Notebook on a nanobody for a DUF2948 family protein

The residue that stands out at this site is an aspartate on a strand of the target, with a leucine just before it and an isoleucine and a glutamate just after. The target is a DUF2948 family protein from Alphaproteobacteria, and the sequence shown may be one domain of it. The binder is a nanobody. Every structure and every binding result given here is computed; none has been measured.

Target sequence: MSDPLKIMGRSPEEVTILSGLLQDTTVRVGDIAWLAEEHRFAFVGNRFRWEKKRRFLRPKGERVRTGFHMNGILEAKLHGIDLSQKDEVLALLDIEAHENGDDFFILINFADGKGIRLKAECIEAMLSDLSDDWEALARPHHDA
Starting nanobody sequence: EVQLVESGGGLVQAGGSLRLSCVASGITISNKNMAWYRQPPGNERDWVATITSSRTEYADSVKGRFTVSRDNAKNTLYLQMNSLEPEDTATYYCWDMLLDIWGQGTLVTVSS

Predicted structure:
């Protein structure tokens, strides 16, 4: 495995870069977490390695386990996503960050009209590949 | 105050076409994420189409027949519906995804 990515985004433009790297990421509904008391939103998924590109079959090319999280999240609202269907797999299309006065709105768009809308006080996003393709899902946790 | 007002619905025979409009006020819709949904009689709202700054996406049931677009000069979102089928009968709503604001809807009835 080549070098895992670890990339931070602190502006709407930088979120667009992360969005490109996350295109076609598959995410299980059960691997999405909204940690309201920590102001953190996160998911773990299987990211296509756009930076390595290899000829691939169906489904798309080589994938790696990756975690994505955002800090400073004040509100989270899902649309078209049934949280009881924990094994449902979502296909990520893009992530957009939009200024709204003193705050930001983040749209995480999945295929089939499904998505997540976040209200954020700042842009602080992190994409972190897991060091092992078969590693257990990395989930945000509360402070101990 | 932000409002979305749909229009252009009506009765049309199968195989026909309609163009729905969603006029926005209180916001500019250029580069905004907007969507069309429909609610068939007695059913829940179903996603129809999405338009963003970079892409459009369609439900499988309408792909190839419906086209979403917008006219920035008129601050209006459109849904061009061709080859209409009776199963397309529904109240159609536009949605501003960012603000989470819906219009009041416009009824489309497709008869055999």
């Amino acid at each position: 495995m080549s070098d895992p990515l670890k990339i931070m985004g602190r502006s709407p433009e930088e979120v667009t870069i992360l969005s490109g790297l996350l295109q076609d990421t598959t995410v299980r509904v059960g691997d999405i977490a909204w940690l309201a008391e920590e102001h953190r939103f996160a998911f773990v998924g299987n990211r296509f390695r756009w930076e390595k590109k290899r000829r691939f079959l169906r489904p798309k090319g080589e994938r790696v386990r990756t975690g994505f999280h955002m800090n400073g999240i004040l509100e989270a609202k899902l649309h078209g996503i049934d949280l009881s269907q924990k094994d449902e797999v979502l296909a990520l299309l893009d992530i957009e960050a939009h200024e709204n006065g003193d705050d930001f709105f983040i749209l995480i768009n999945f295929a089939d009209g499904k998505g997540i809308r976040l209200k954020a006080e700042c842009i602080e996003a992190m994409l972190s590949d897991l060091s092992d393709d078969w590693e257990a899902l990395a989930r945000p946790h509360h402070d101990a | 105050e932000v409002q979305l007002v749909e229009s252009g619905g009506g009765l049309v025979q199968a195989g026909g076409s309609l163009r729905l409009s969603c006029v926005a006020s209180g916001i500019t819709i250029s580069n905004k994420n907007m969507a069309w949904y429909r609610q068939p009689p007695g059913n829940e709202r179903d996603w129809v189409a999405t338009i963003t700054s970079s892409r459009t996406e369609y439900a499988d049931s309408v792909k190839g027949r419906f086209t979403v677009s917008r006219d920035n000069a008129k601050n209006t979102l459109y849904l061009q519906m061709n080859s209409l089928e009776p199963e397309d009968t529904a109240t159609y709503y536009c949605w501003d995804m960012l603000l989470d604001i819906w219009g009041q809807g416009t009824l489309v009835t497709v008869s055999s």

Residues are numbered sequentially along each chain as shown, not by an antibody scheme. The aspartate is Asp94, between Leu93 and Ile95, with Glu96 next along. Neighbouring strands supply Phe105, Leu107, Asn109 and Ala111, and a loop adds Asp112 and Gly113. Lys77 and Arg117 bring positive charge, and His79 an aromatic ring. In the starting model, the binder's Arg55 forms a salt bridge with target Asp94, Asn33 hydrogen-bonds to Glu96, Leu98 sits against His98, Phe105 and Leu107, and Asp100 pairs with Lys77. Each design below is made from the parent, the best design so far.

The first design is Arg55Phe + Leu98Ala, and it is predicted to be beneficial. In CDR2, Arg55 touches target Leu93 and pairs with Asp94; Phe55 gives up the salt bridge but still rests against both residues. In CDR3, Ala98 loses Leu98's contact with target His98, while keeping Phe105, Leu107 and a backbone hydrogen bond to Arg117. Nearby, binder Thr52 now hydrogen-bonds to Asp94 and Ser53 to Glu96. An aromatic ring probably suits Leu93, though the pair is not separated. Both mutations pass into the parent.

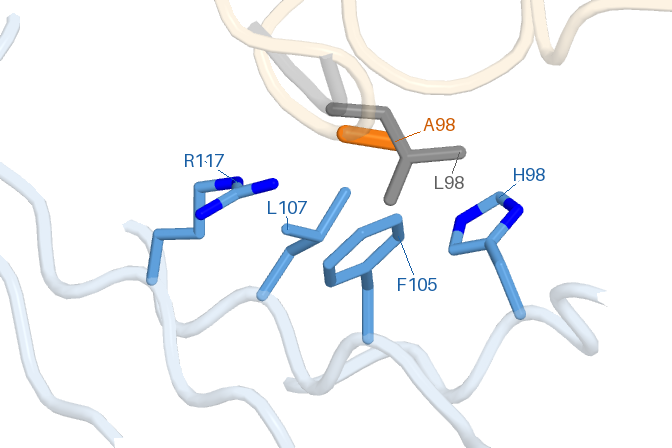
Leu98Ala in close-up, with the old side chain gray, the new one orange, and target residues His98, Phe105, Leu107 and Arg117 blue. These views use one predicted model apiece and draw its polar contacts as dashes; the text follows the consensus of the predictions, so the two can differ.

Next comes Phe55His + Ala98Pro, which ranks far lower than the parent. Phe55 had lain against target Leu93 and Asp94, and Ala98 against Phe105 and Leu107 with its backbone bonded to Arg117. The model gives no trustworthy pose for either replacement, so the new contacts cannot be read. Histidine is more polar than phenylalanine and may suit Leu93 less well, but the two mutations are not told apart. The parent stands.

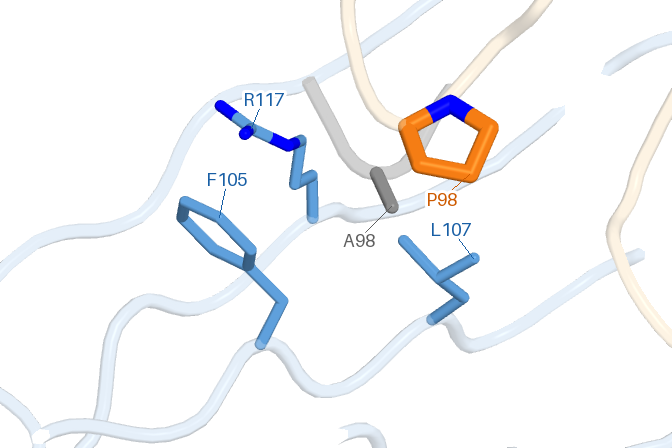
Ala98Pro in close-up, with target residues Phe105, Leu107 and Arg117.

Asn33Thr + Ser53Pro follows, and it is predicted to strengthen binding. In CDR1, Asn33 touches target Leu107 and hydrogen-bonds to Asn109; Thr33 bonds to both Glu96 and Asn109 and also rests against Asn109. In CDR2, Pro53 trades Ser53's hydrogen bonds to Glu96 for simple contact with it. Binder Thr52 gains contact with Asn109. The small polar side chain of threonine plausibly suits this polar pair, although proline's share is unknown. The parent now carries Thr33 and Pro53.

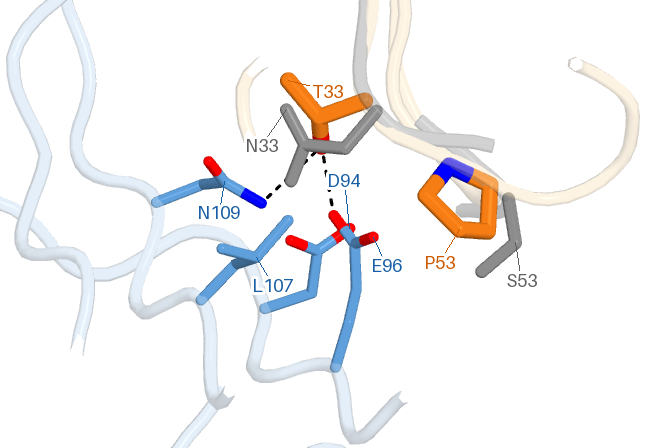
Asn33Thr and Ser53Pro in close-up, beside target residues Asp94, Glu96, Leu107 and Asn109.

In the next design, Ile29Val + Lys32Arg + Thr52Ala + Ser54Arg, binding is again predicted to improve. Position 29 has no steady contact before or after, and Arg32 loses Lys32's contact with target His98. Ala52 gives up Thr52's hydrogen bond to Asp94 and its contact with Asn109. Ser54 had only grazed Asp94; Arg54 forms a salt bridge with it and hydrogen-bonds to the backbone of Ile95. Phe55 also reaches Asn109, while Thr33 keeps only its side-chain bond to Glu96 and Met97 loses Ile116. The new opposite-charge pair is the likeliest gain, but no single mutation is isolated. All four are carried forward.

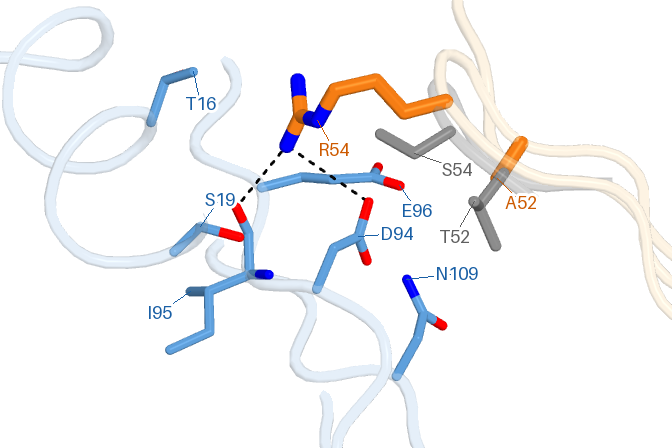
Ser54Arg and Thr52Ala in close-up, among target residues Asp94, Ile95, Glu96 and Asn109.

Met97Leu + Ala98Lys, both in CDR3, is predicted to be strongly deleterious. Met97 had touched target Leu107, Asn109 and Gly115; Leu97 keeps only Leu107. Lys98 retains the backbone bond to Arg117 and contact with Phe105, and finds His98, Asn100 and the backbone of Glu99, but it loses Leu107. Binder Leu99 also comes away from Phe105. A long charged side chain probably fits poorly against this largely nonpolar patch. The parent is unchanged.

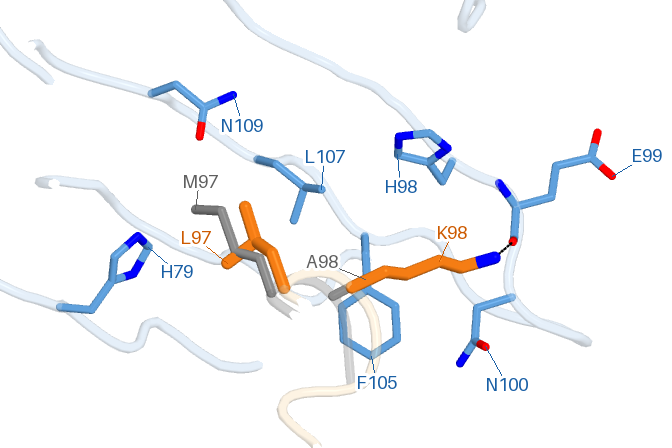
Ala98Lys and Met97Leu in close-up, with target residues His98, Glu99, Phe105, Leu107 and Asn109.

Thr33Pro + Glu57Tyr + Leu99Tyr + Asp100Leu ranks far below the parent. Before the change, Thr33 bonds to target Glu96, Leu99 covers Phe105, and Asp100 pairs with Lys77. Glu57 touches Ala111 and bonds to the backbone of Asp112, despite sitting near that residue's like charge. None of the new side chains is placed with confidence. Leucine cannot replace the charge that Asp100 offers Lys77, which may be part of the cost. The parent is kept.

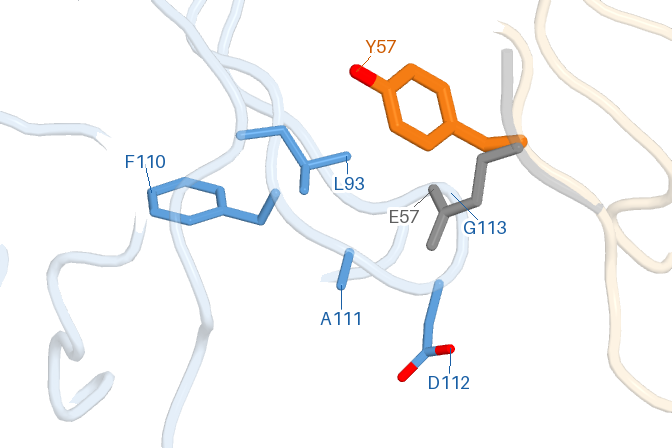
Glu57Tyr laid onto the earlier design's pose, near target residues Leu93, Ala111, Asp112 and Gly113.

With Pro53Gly + Glu57Arg, both in CDR2, binding is predicted to weaken greatly. Pro53 had rested against target Glu96, and Glu57 had held Ala111 and the backbone of Asp112. On charge alone, arginine should be welcome near Asp112, yet the model offers no reliable pose to show where it goes. Glycine has no side chain to cover Glu96, but that hardly accounts for so large a drop, and the cause stays open. Neither mutation is kept.

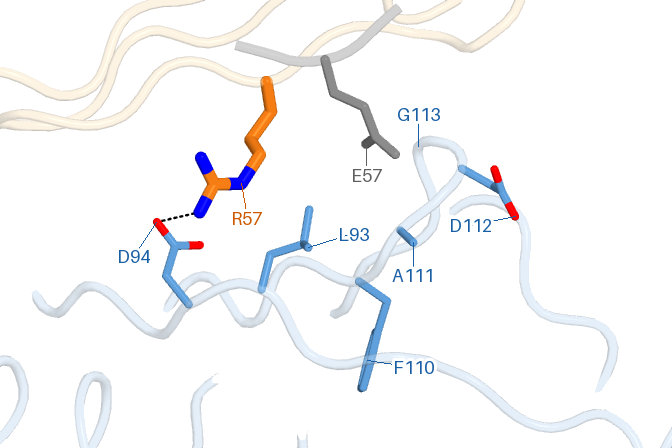
Glu57Arg in close-up, with target residues Leu93, Asp94, Ala111 and Asp112.

Arg54Gln + Ala98Ser is predicted to be damaging. Arg54's salt bridge with target Asp94 and its bond to the backbone of Ile95 both go, leaving Gln54 with only a slight touch on Asp94. Ser98 keeps Phe105 and the backbone bond to Arg117 but loses Leu107. Glutamine is uncharged, so it cannot answer Asp94 as arginine does; this is the likelier loss, though the pair is not separated. The parent remains.

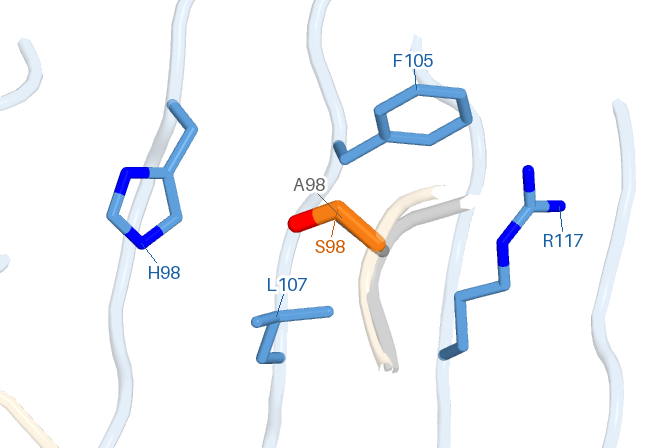
Ala98Ser in close-up, with target residues His98, Phe105, Leu107 and Arg117.

Met97Ser + Leu99Asn ranks lower than the parent. Ser97 still meets target Leu107 and gains a backbone bond to Arg117, but loses Asn109 and Gly115. Asn99 has only faint contact with Phe105 and Arg117, where Leu99 had covered Phe105. Thr33 regains a bond to Asn109, while Arg54 loses its bond to the backbone of Ile95 and Ala98 loses Leu107. Two nonpolar side chains have become polar ones, which probably suits Phe105 and Leu107 less. The parent does not change.

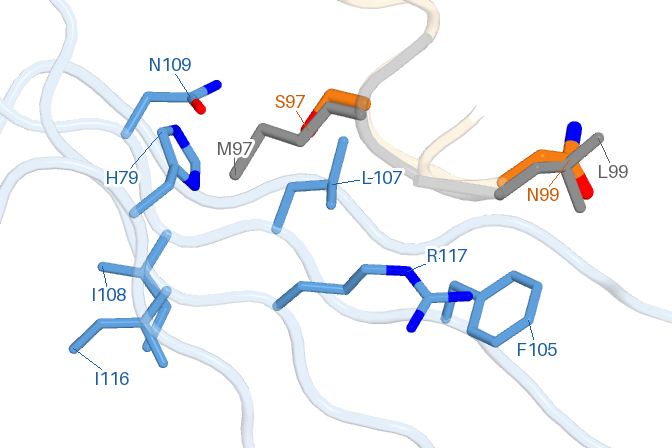
Met97Ser and Leu99Asn in close-up, around target residues Phe105, Leu107, Asn109 and Arg117.

Glu57Arg + Met97Phe is predicted to be deleterious. Arg57 turns to target Leu93, leaving Ala111 and the backbone of Asp112. Phe97 keeps all of Met97's contacts, with Leu107, Asn109 and Gly115, and adds Ile116 and Arg117. More contact at 97 therefore comes with a lower rank, and the contacts do not settle why. The parent holds.

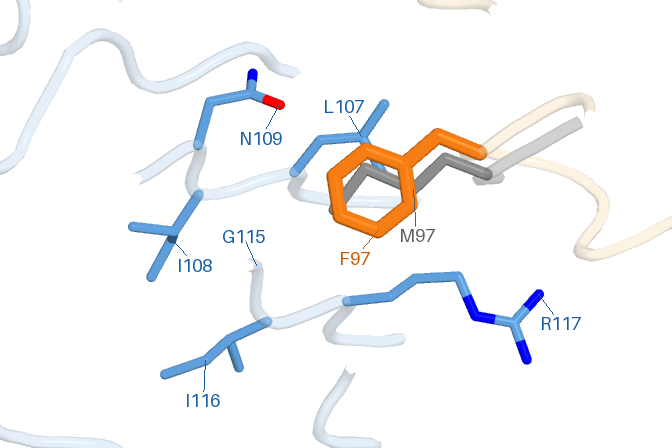
Met97Phe in close-up, with target residues Leu107, Asn109, Gly115, Ile116 and Arg117.

Phe55Val + Met97Ile also ranks below the parent. Val55 touches only target Leu93, where Phe55 also reached Asp94 and Asn109. Ile97 keeps Leu107 and gains a backbone bond to Arg117, but loses Asn109 and Gly115. Thr33 picks up Leu107. Both replacements stay nonpolar, so the smaller reach of valine may matter more than polarity here. Phe55 and Met97 remain in the parent.

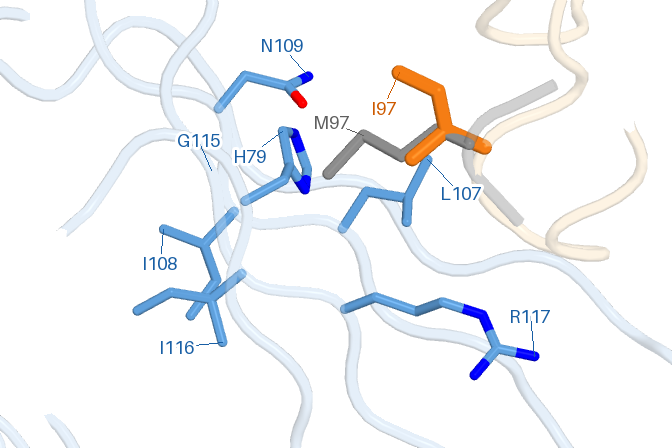
Met97Ile in close-up, with target residues Leu107, Asn109, Gly115 and Arg117.

For Trp95Gln + Met97Trp, the prediction is weaker binding. Trp95 had lain against target His79, which Gln95 only grazes. Trp97 holds Leu107 and Asn109 and swaps Gly115 for Gly113. Thr33 gains Leu107 and Ala98 loses Phe105. Losing an aromatic partner for His79 is a plausible cost, but the effect of the bulkier residue at 97 cannot be separated from it. The parent stays as it is.

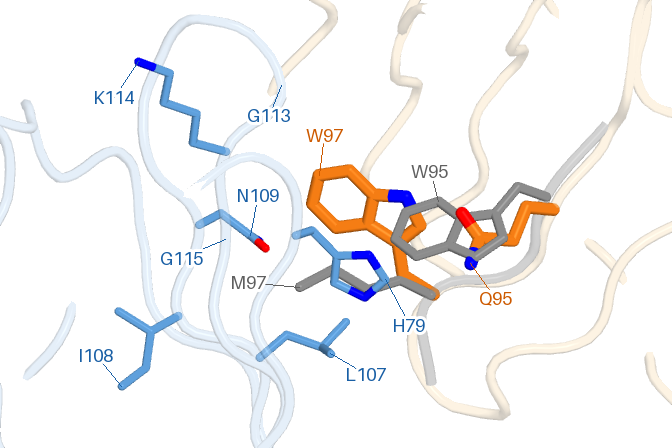
Met97Trp and Trp95Gln in close-up, with target residues His79, Leu107, Asn109 and Gly113.

Arg54Phe + Phe55Leu + Met97Tyr + Asp100Tyr is predicted to be severely damaging. The parent's Arg54 and Asp100 form salt bridges with target Asp94 and Lys77, while Phe55 and Met97 cover Leu93, Leu107 and Asn109. The altered design has no dependable pose. Both charged partners are replaced by uncharged rings, a likely contributor, though four mutations share the result. None is adopted.

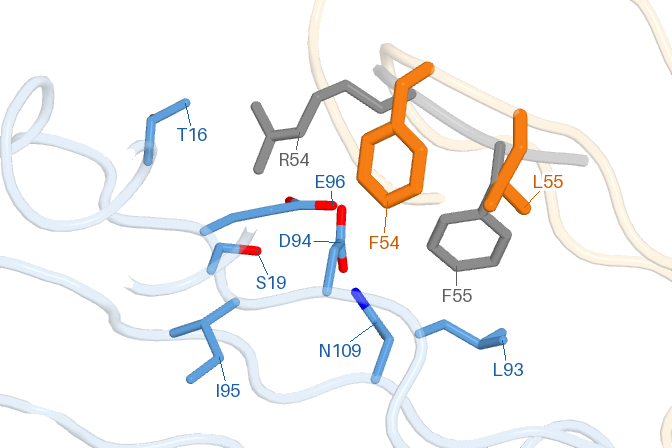
Arg54Phe and Phe55Leu laid onto the earlier design's pose, near target residues Leu93, Asp94, Ile95 and Asn109.

Arg54His + Phe55Thr ranks far lower. Arg54 had paired with target Asp94 and bonded to the backbone of Ile95; Phe55 had lain across Leu93, Asp94 and Asn109. No new arrangement is modelled with confidence. Threonine is smaller and more polar than phenylalanine, so it probably serves Leu93 poorly, while histidine's part is unclear. The parent is retained.

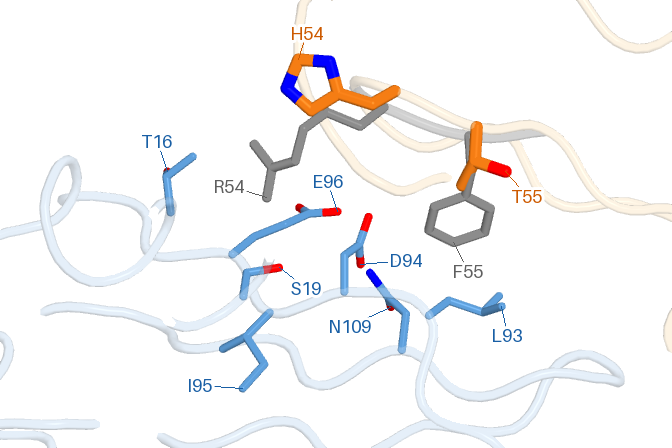
Phe55Thr and Arg54His in close-up, with target residues Leu93, Asp94, Ile95 and Asn109.

Arg54Lys + Ala98Asp + Leu99Asn + Asp100Thr is predicted to weaken binding by a large margin. Lysine keeps the positive charge facing target Asp94, but threonine removes the negative charge that Asp100 gives Lys77. Ala98 and Leu99 had both touched Phe105. The pose is too uncertain to show what replaces these contacts. The lost charge at 100 is one probable cause among several. The parent goes on unaltered.

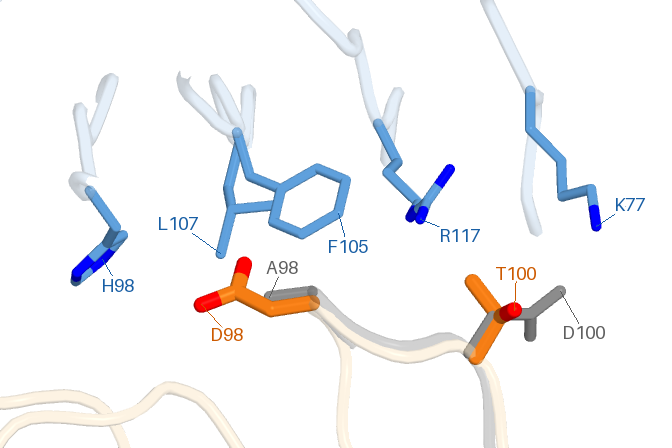
Ala98Asp and Asp100Thr laid onto the earlier design's pose, near target residues Lys77, Phe105, Leu107 and Arg117.

Thr33Asn + Thr56Ile + Glu57Lys + Met97Arg is predicted to be neutral. Asn33 bonds to target Glu96 and Asn109 and touches Leu107. Position 56 has no steady contact either way. Lys57 moves to Leu93, giving up Ala111 and Asp112. Arg97 keeps Leu107 and Gly115, and adds hydrogen bonds to Asn109 and to the backbones of Ile108 and Ile116. New polar contacts may offset those lost at 57, but the balance cannot be divided among the mutations. With no gain, the parent is kept.

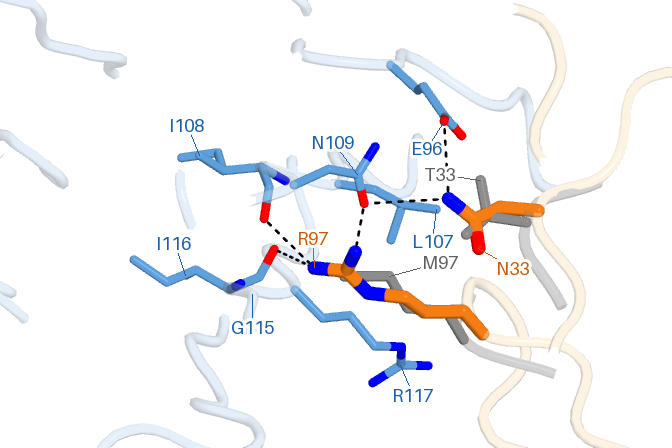
Met97Arg and Thr33Asn in close-up, with target residues Glu96, Leu107, Asn109, Gly115 and Ile116.

The best design overall is therefore the parent that took in Ile29Val, Lys32Arg, Asn33Thr, Thr52Ala, Ser53Pro, Ser54Arg, Arg55Phe and Leu98Ala. It ranks far above the starting nanobody, and its modelled interface is confident.

Final nanobody sequence: EVQLVESGGGLVQAGGSLRLSCVASGITVSNRTMAWYRQPPGNERDWVATIAPRFTEYADSVKGRFTVSRDNAKNTLYLQMNSLEPEDTATYYCWDMALDIWGQGTLVTVSS

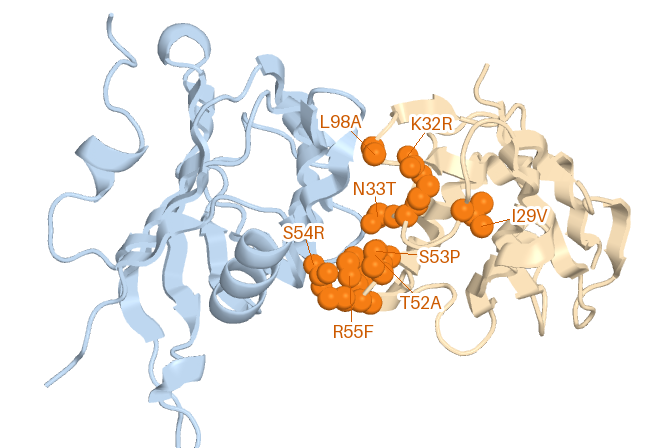
The whole final complex, with the target pale blue, the binder pale orange, and the side chains that differ from the start as orange spheres.

Taken together, the predictions favor a binder that meets Asp94 with a positive charge and the nonpolar surface beside it with an aromatic ring. Position 54 carries the first role: arginine is favored, and designs with glutamine, histidine, phenylalanine or lysine there all rank lower, though always alongside other mutations. Position 55 carries the second: phenylalanine is favored over histidine, valine, leucine and threonine, with the same caution. Position 33 wants a small polar side chain for Glu96; threonine serves, and asparagine appears in a design that ranks about level.

In CDR3, position 98 favors alanine, small enough to sit by Phe105 and Leu107; proline, lysine, serine and aspartate all appear in weaker designs. Leucine at 99 suits Phe105, aspartate at 100 answers Lys77, and tryptophan at 95 faces His79. Changes at these three positions come only in lower-ranking combinations, so their separate effects are unproven. Methionine at 97 is a sound choice, but arginine is tolerated in one combination, and adding contact there with phenylalanine does not help. Glutamate at 57 is less clear: arginine appears only in weaker designs, yet lysine sits in the neutral one. What the predictions advise against is removing the charges that face Asp94 and Lys77, shrinking the ring at 55, or placing bulk or charge at 98.